Side-chain swaps in a nanobody against a Bacillaceae ORF6C domain-containing protein

The starting design is a 117-residue nanobody that sits against helices and a short connecting loop of an ORF6C domain-containing protein from Bacillaceae, using both its CDRs and its framework. All structures and changes in binding described here are computed, not measured.

Target sequence: MSMMLSKGEQTRLRIGVSRRVFQFTKDKKEAARLFENLFHDIKEHFGVTSYKEVDRRYLLSAIRFIENWVPKKAS

Starting nanobody: QLQLVESGGGLVQAGGSLRLSCTASGSTSYMGWFRQGPGKEREFVASINVGTGSTYYVDSVKGRFTISRDNAKNTLYLQMNSLKSEDTAVYYCAALPSYSKHGEEHWGKGTRVTVSS

Folding the sequences together gives this model.
């Protein structure tokens, strides 16, 4: 049974995170903080210890979550 | 329950074009296309955020495939140009209902695309 994301699907999520973070900042230090926050929020939201462990059946939900995510300090 | 119906698949020669359609029975917040080739795992192809219009494509189809949506018809499209034999697969439409925040994707039954060389 394949409940795990394929490597291509994992890459899709990682690229999505990168695209989202860079919508909020171009500064490398701030981007690093936002990466940490977004990966943390994914893990909390989906109850996993790594974004790679998001159940394959929730791939679009994870993508949507990433695309709607905002930093706690964003304005 | 949200239902998705794909159409537009068929047999086409390499270099040709096809346009796939997927009509949703209700409002969606996110939609995408997946495909499964013979003996392969299902793979993501393209997605669109219905609210923002933001799109994403896997590298293997960038520049050849275009995802788009007609909101009035609840219909998702995949324009596939410059088709290669490697694009041969059953193509599946997937979507999230607008009311679902964390639910599983809903899936169509697929439409077959065969690219002959």
């Amino acid at each position: 049974m394949s409940m795990m994301l394929s490597k291509g699907e994992q890459t899709r999520l990682r690229i999505g995170v990168s695209r989202r973070v860079f919508q909020f900042t171009k500064d490398k230090k701030e981007a690093a903080r936002l990466f940490e926050n977004l990966f943390h929020d994914i893990k909390e939201h989906f109850g996993v210890t790594s974004y790679k462990e998001v159940d394959r059946r929730y791939l679009l939900s994870a993508i949507r979550f990433i695309e709607n995510w905002v930093p706690k300090k964003a304005s | 329950q949200l239902q998705l119906v794909e159409s537009g698949g068929g047999l086409v020669q390499a270099g040709g074009s096809l346009r796939l359609s997927c009509t949703a029975s209700g409002s969606t917040s996110y939609m995408g296309w997946f495909r499964q080739g013979p003996g392969k795992e299902r793979e993501f192809v393209a997605s669109i955020n219905v609210g923002t219009g933001s799109t994403y494509y896997v590298d293997s189809v960038k520049g050849r495939f275009t995802i788009s949506r007609d909101n009035a018809k609840n219909t998702l499209y995949l324009q596939m140009n410059s088709l290669k034999s490697e694009d041969t697969a059953v193509y599946y439409c997937a979507a999230l209902p607008s009311y679902s925040k964390h639910g599983e994707e809903h899936w169509g039954k697929g439409t077959r695309v065969t690219v002959s060389s």

Numbering runs sequentially along each chain, not by an antibody scheme. The binder's CDR3 lies along target residues Arg57 to Arg64, while its Tyr30, Phe34 and Leu96 gather around the target's Leu60. The CDR2 region makes hydrogen bonds to the target's Arg12, Arg19 and Glu67. Each variant is made from, and compared with, the best design so far, which I call the reference.

E105Y, in CDR3, ranks far lower than the starting design. Glu105 pairs backbone to backbone with the target's Arg57 and hydrogen bonds to the backbone of Leu59 and Leu60. With tyrosine, the complex cannot be modelled reliably, perhaps because the ring is too bulky for this snug polar site.

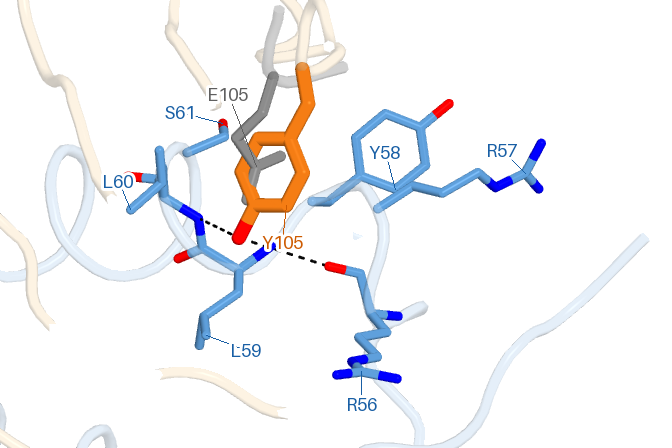
E105Y beside target residues Arg56 to Ser61, with the old side chain in gray, the new one in orange and the target's residues in blue. These views use one predicted model apiece and draw its polar contacts as dashes; the discussion ignores those that don't recur across predictions.

N49H, in CDR2, is computed to be strongly unfavorable. Asn49 hydrogen bonds to the target's Glu67. Histidine can also donate a hydrogen bond, but it yields no dependable binding geometry, which suggests that size and shape matter here.

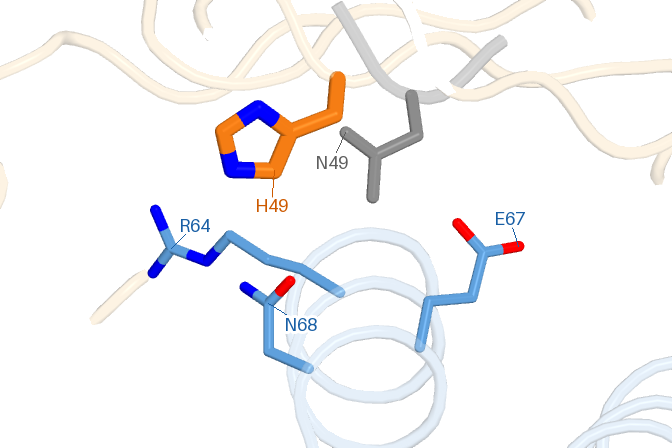
N49H with the target's Arg64, Glu67 and Asn68.

A94Y, at the base of CDR3, is predicted to destabilize the complex severely. Ala94 only grazes the target's Leu60. The tyrosine variant has no trustworthy placement, so there is probably too little room for a ring.

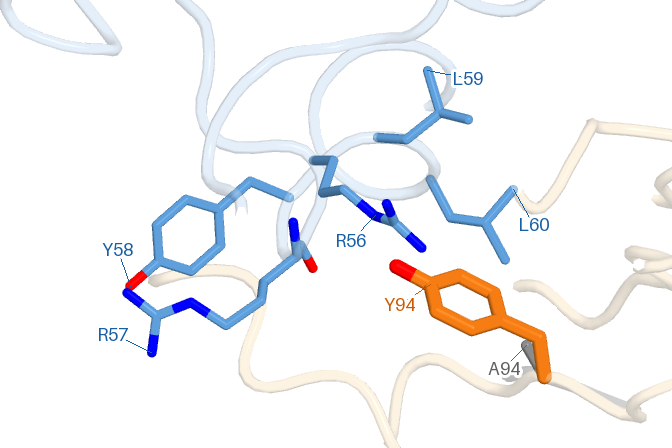
A94Y near target residues Arg56 to Leu60.

N49F gives a much poorer predicted binder. Phenylalanine cannot replace the hydrogen bond from Asn49 to the target's Glu67, and would put a nonpolar ring beside a charge. How this variant sits is left uncertain.

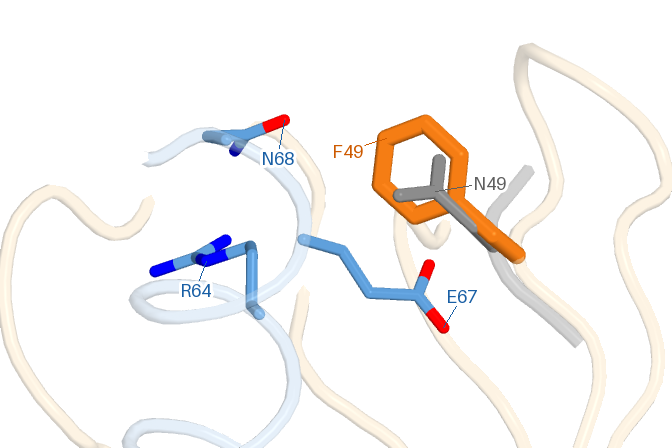
N49F alongside the target's Arg64, Glu67 and Asn68.

S29D, in CDR1, is computed to be favorable. The serine's hydrogen bond to the target's Arg64 becomes a salt bridge. Aspartate is still short but complements the arginine's positive charge, which likely explains the gain. This variant becomes the reference.

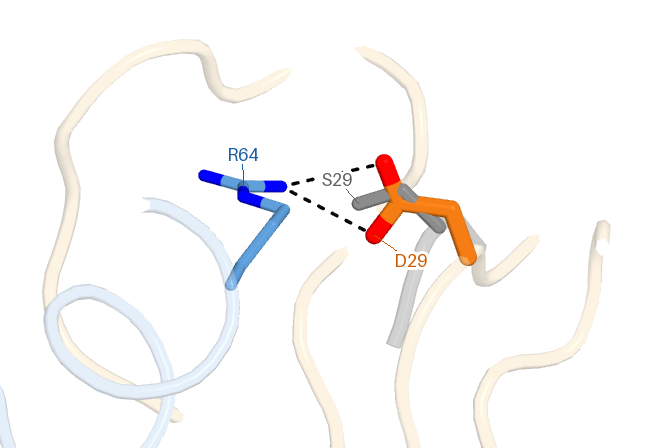
S29D and the target's Arg64.

G103D, in CDR3, ranks far below the new reference. Gly103 hydrogen bonds through its backbone to the target's Ser61, and no convincing complex emerges with aspartate. The loop may need glycine's conformational freedom, or its lack of a side chain, to come this close.

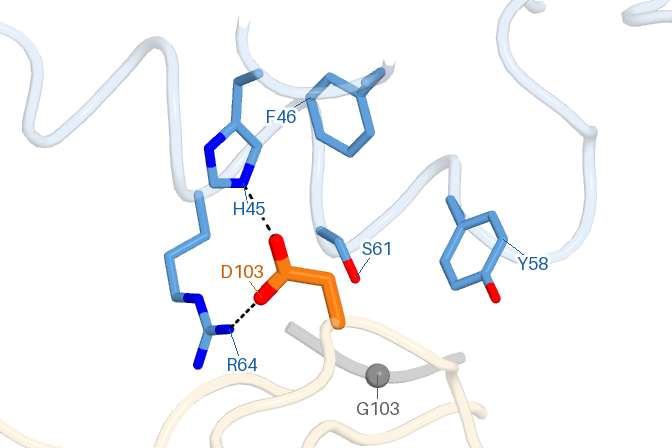
G103D among the target's His45, Phe46, Tyr58, Ser61 and Arg64.

L96I, also in CDR3, is predicted to be strongly destabilizing. Leu96 rests against the target's Leu60, Ser61 and Arg64, whereas the isoleucine variant cannot be placed with confidence. The two residues are equal in size, so branching nearer the backbone is the likely problem.

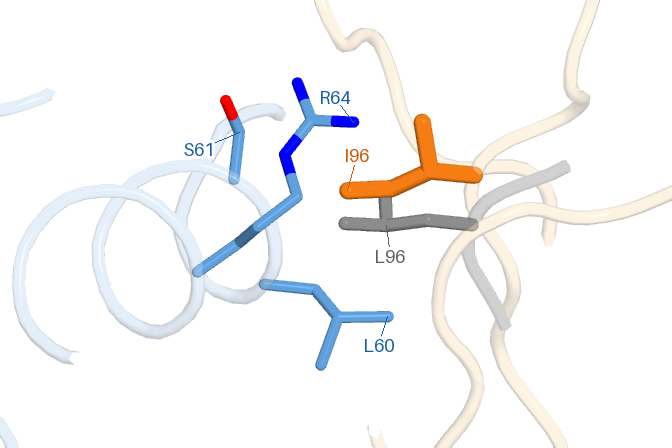
L96I with the target's Leu60, Ser61 and Arg64.

With S54N, in CDR2, the design is a poorer predicted binder. Ser54 lightly brushes the target's Arg19, and asparagine keeps no consistent contact. So small a difference does not really explain the drop.

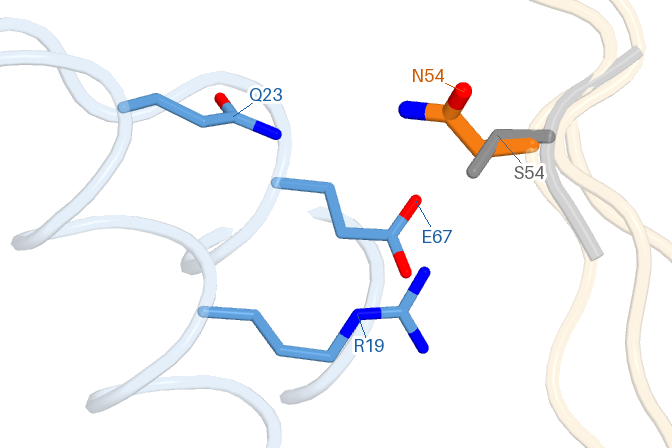
S54N near the target's Arg19, Gln23 and Glu67.

N49K ranks much lower than the reference. Lysine could in principle turn the hydrogen bond with the target's Glu67 into a salt bridge, yet no reliable arrangement is found. Taken with histidine and phenylalanine, this suggests that the site needs asparagine's compact amide more than a matching charge.

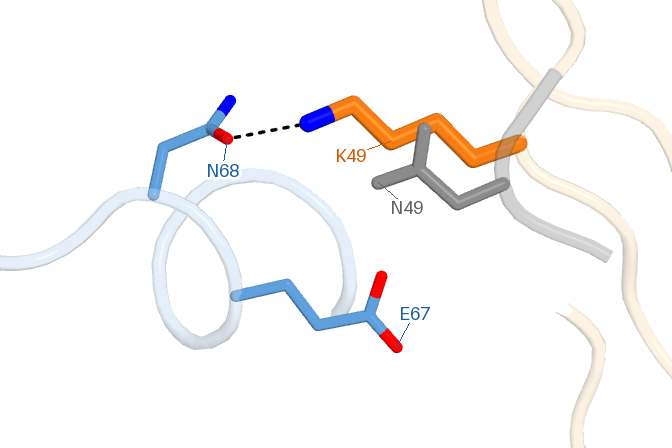
N49K beside the target's Glu67 and Asn68.

P97S, in CDR3, is computed to be highly unfavorable. Pro97 makes only glancing contact with the target's Arg64, but serine leaves the binding mode unresolved. Direct contact hardly accounts for that, and proline's rigid ring may instead hold the loop in shape.

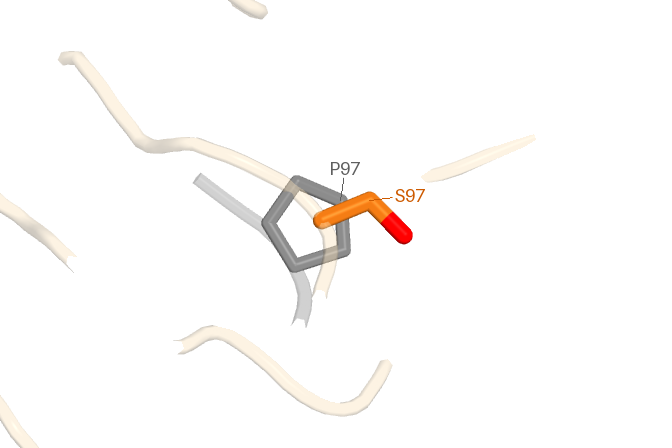
P97S, with no target residue near enough to be drawn.

A94Q is predicted to destabilize the complex. Glutamine reaches further than alanine, packing against the target's Leu60 and hydrogen bonding to the backbone of its Arg57. Other contacts shift too: the binder's Phe44 leaves target Arg12 for Glu9 and Leu59, and the binder's Tyr56 loses target Ile15. That rearrangement may cost more than the new contacts return.

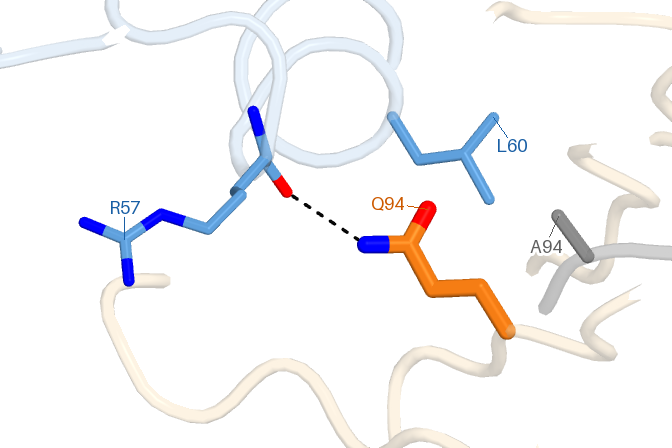
A94Q with the target's Arg57 and Leu60.

Y56V, just after CDR2, ranks lower. Tyr56 lies against the target's Arg12 and Ile15, while valine touches Arg12 and Arg19. Losing the broad ring and its hydrophobic contact with Ile15 is a plausible cause.

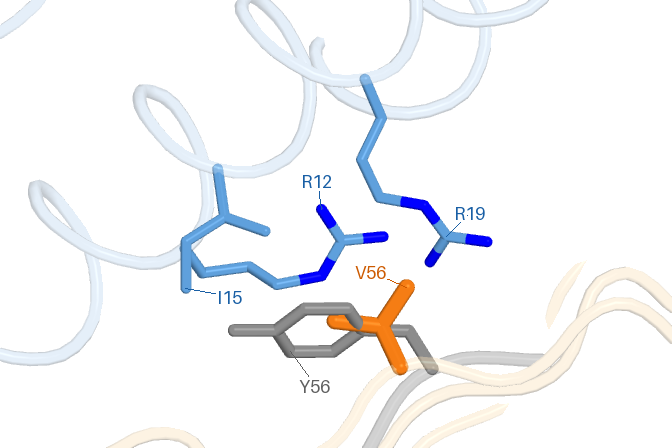
Y56V beside the target's Arg12, Ile15 and Arg19.

E105Q is predicted to stabilize the complex. Glutamine keeps glutamate's shape and its hydrogen bonds to the target backbone at Arg57, Leu59 and Leu60, and adds one to the backbone of Arg56. Unlike a carboxylate, its amide can donate to a backbone carbonyl, which probably helps. A close approach of like charges, between the binder's Arg42 and the target's Arg56, also disappears. The swap joins S29D in the reference.

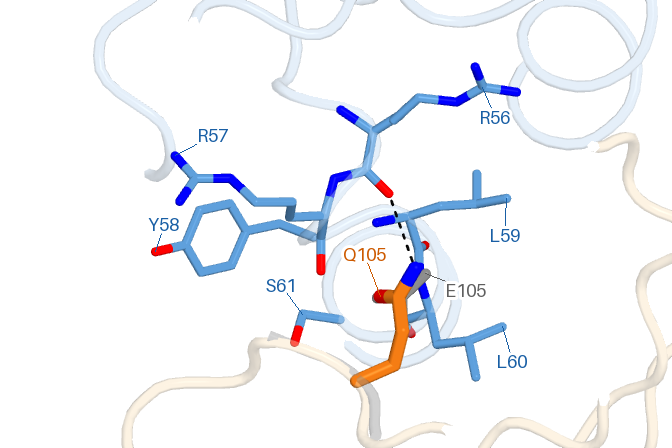
E105Q along target residues Arg56 to Ser61.

Y30L, in CDR1, makes a better predicted binder. Leucine gives up the tyrosine's hydrogen bonds to the target's Arg12 and Glu67 but stays against Leu60 and Ile63, and the binder's neighboring Asp29 now also packs against target Arg64. A smaller aliphatic side chain may fit this hydrophobic patch well enough to outweigh the lost polar contacts. This swap is carried forward as well.

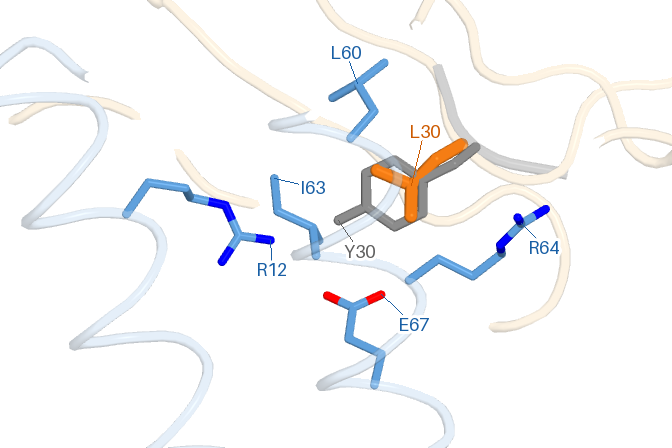
Y30L among the target's Arg12, Leu60, Ile63, Arg64 and Glu67.

Q105E, which restores the starting residue, is computed to be unfavorable. The hydrogen bond to the backbone of the target's Arg56 goes while the position's other contacts stay, supporting the idea that the amide's donor group is what sets glutamine apart.

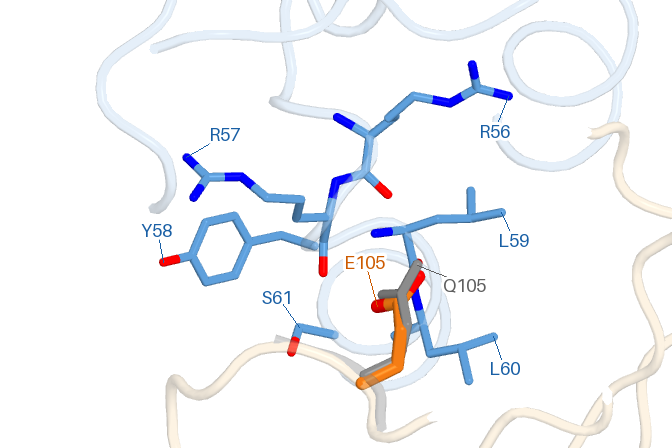
Q105E along target residues Arg56 to Ser61.

S54T ranks below the reference. Like serine, threonine only skims the target's Arg19, and it adds a faint touch on Glu67. These marginal contacts offer no clear reason for the result.

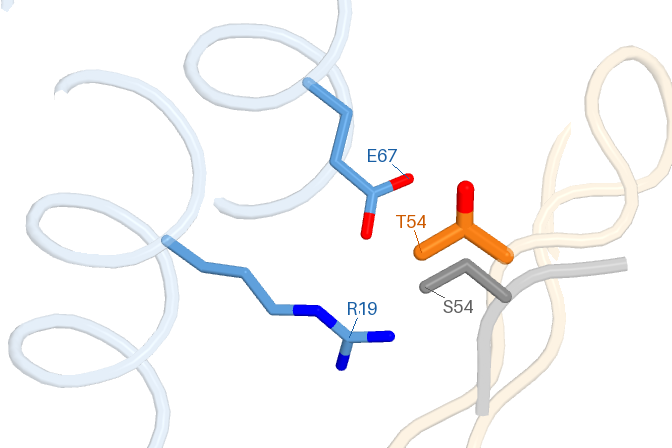
S54T near the target's Arg19 and Glu67.

A94L yields a poorer predicted binder. Leucine packs more fully against the target's Leu60 than alanine does, but the binder's Gly103 loses its backbone hydrogen bond to target Ser61. As with tyrosine and glutamine, extra bulk here seems to disturb the surrounding fit.

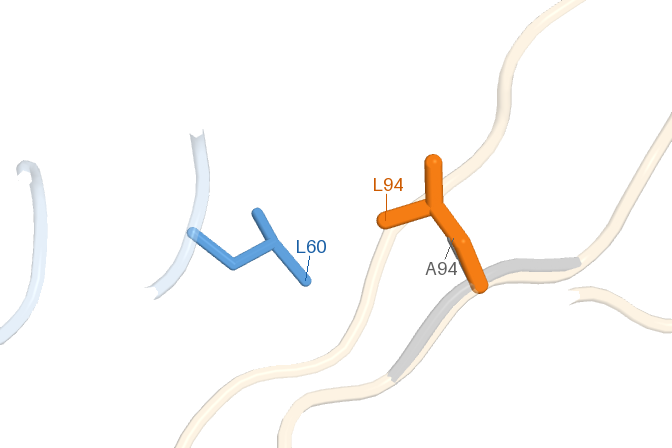
A94L and the target's Leu60.

The best design overall is S29D/Y30L/E105Q, which ranks far higher than the start and has a confidently predicted interface.

Final nanobody: QLQLVESGGGLVQAGGSLRLSCTASGSTDLMGWFRQGPGKEREFVASINVGTGSTYYVDSVKGRFTISRDNAKNTLYLQMNSLKSEDTAVYYCAALPSYSKHGEQHWGKGTRVTVSS

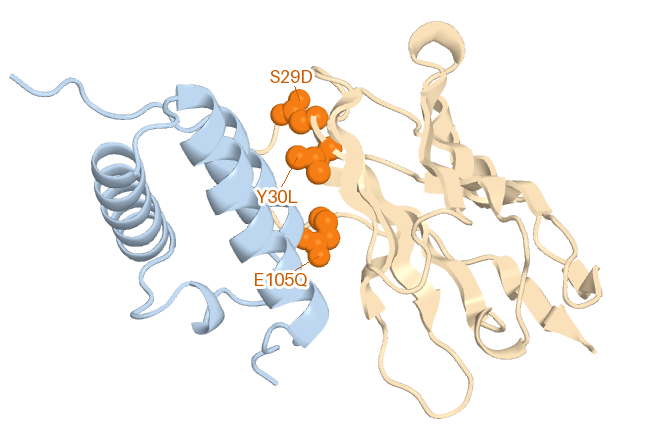
The whole final complex, with the target in pale blue, the binder in pale orange and the S29D/Y30L/E105Q side chains as orange spheres.

Against this target, the predictions favor a binder that covers the hydrophobic patch around Leu60 and satisfies the polar groups at its rim. On the binder, that means leucines at 30 and 96 over the patch, aspartate at 29 facing target Arg64, and glutamine at 105 to hydrogen bond with the target backbone from Arg56 to Leu60. They also favor keeping a compact amide at 49 for target Glu67 and a tyrosine ring at 56 against target Arg12 and Ile15. The binder's Phe34 and Phe44, and the salt bridge from its Glu104 to target Arg57, remain part of the modelled interface, though no swap tests them.

The changes that the predictions disfavor in the binder are added bulk at 49 or 94, a large ring at 105, branching near the backbone at 96, and the tested replacements of Ser54, Pro97 and Gly103. In these models, an extra contact is worth little if it unsettles the fit elsewhere.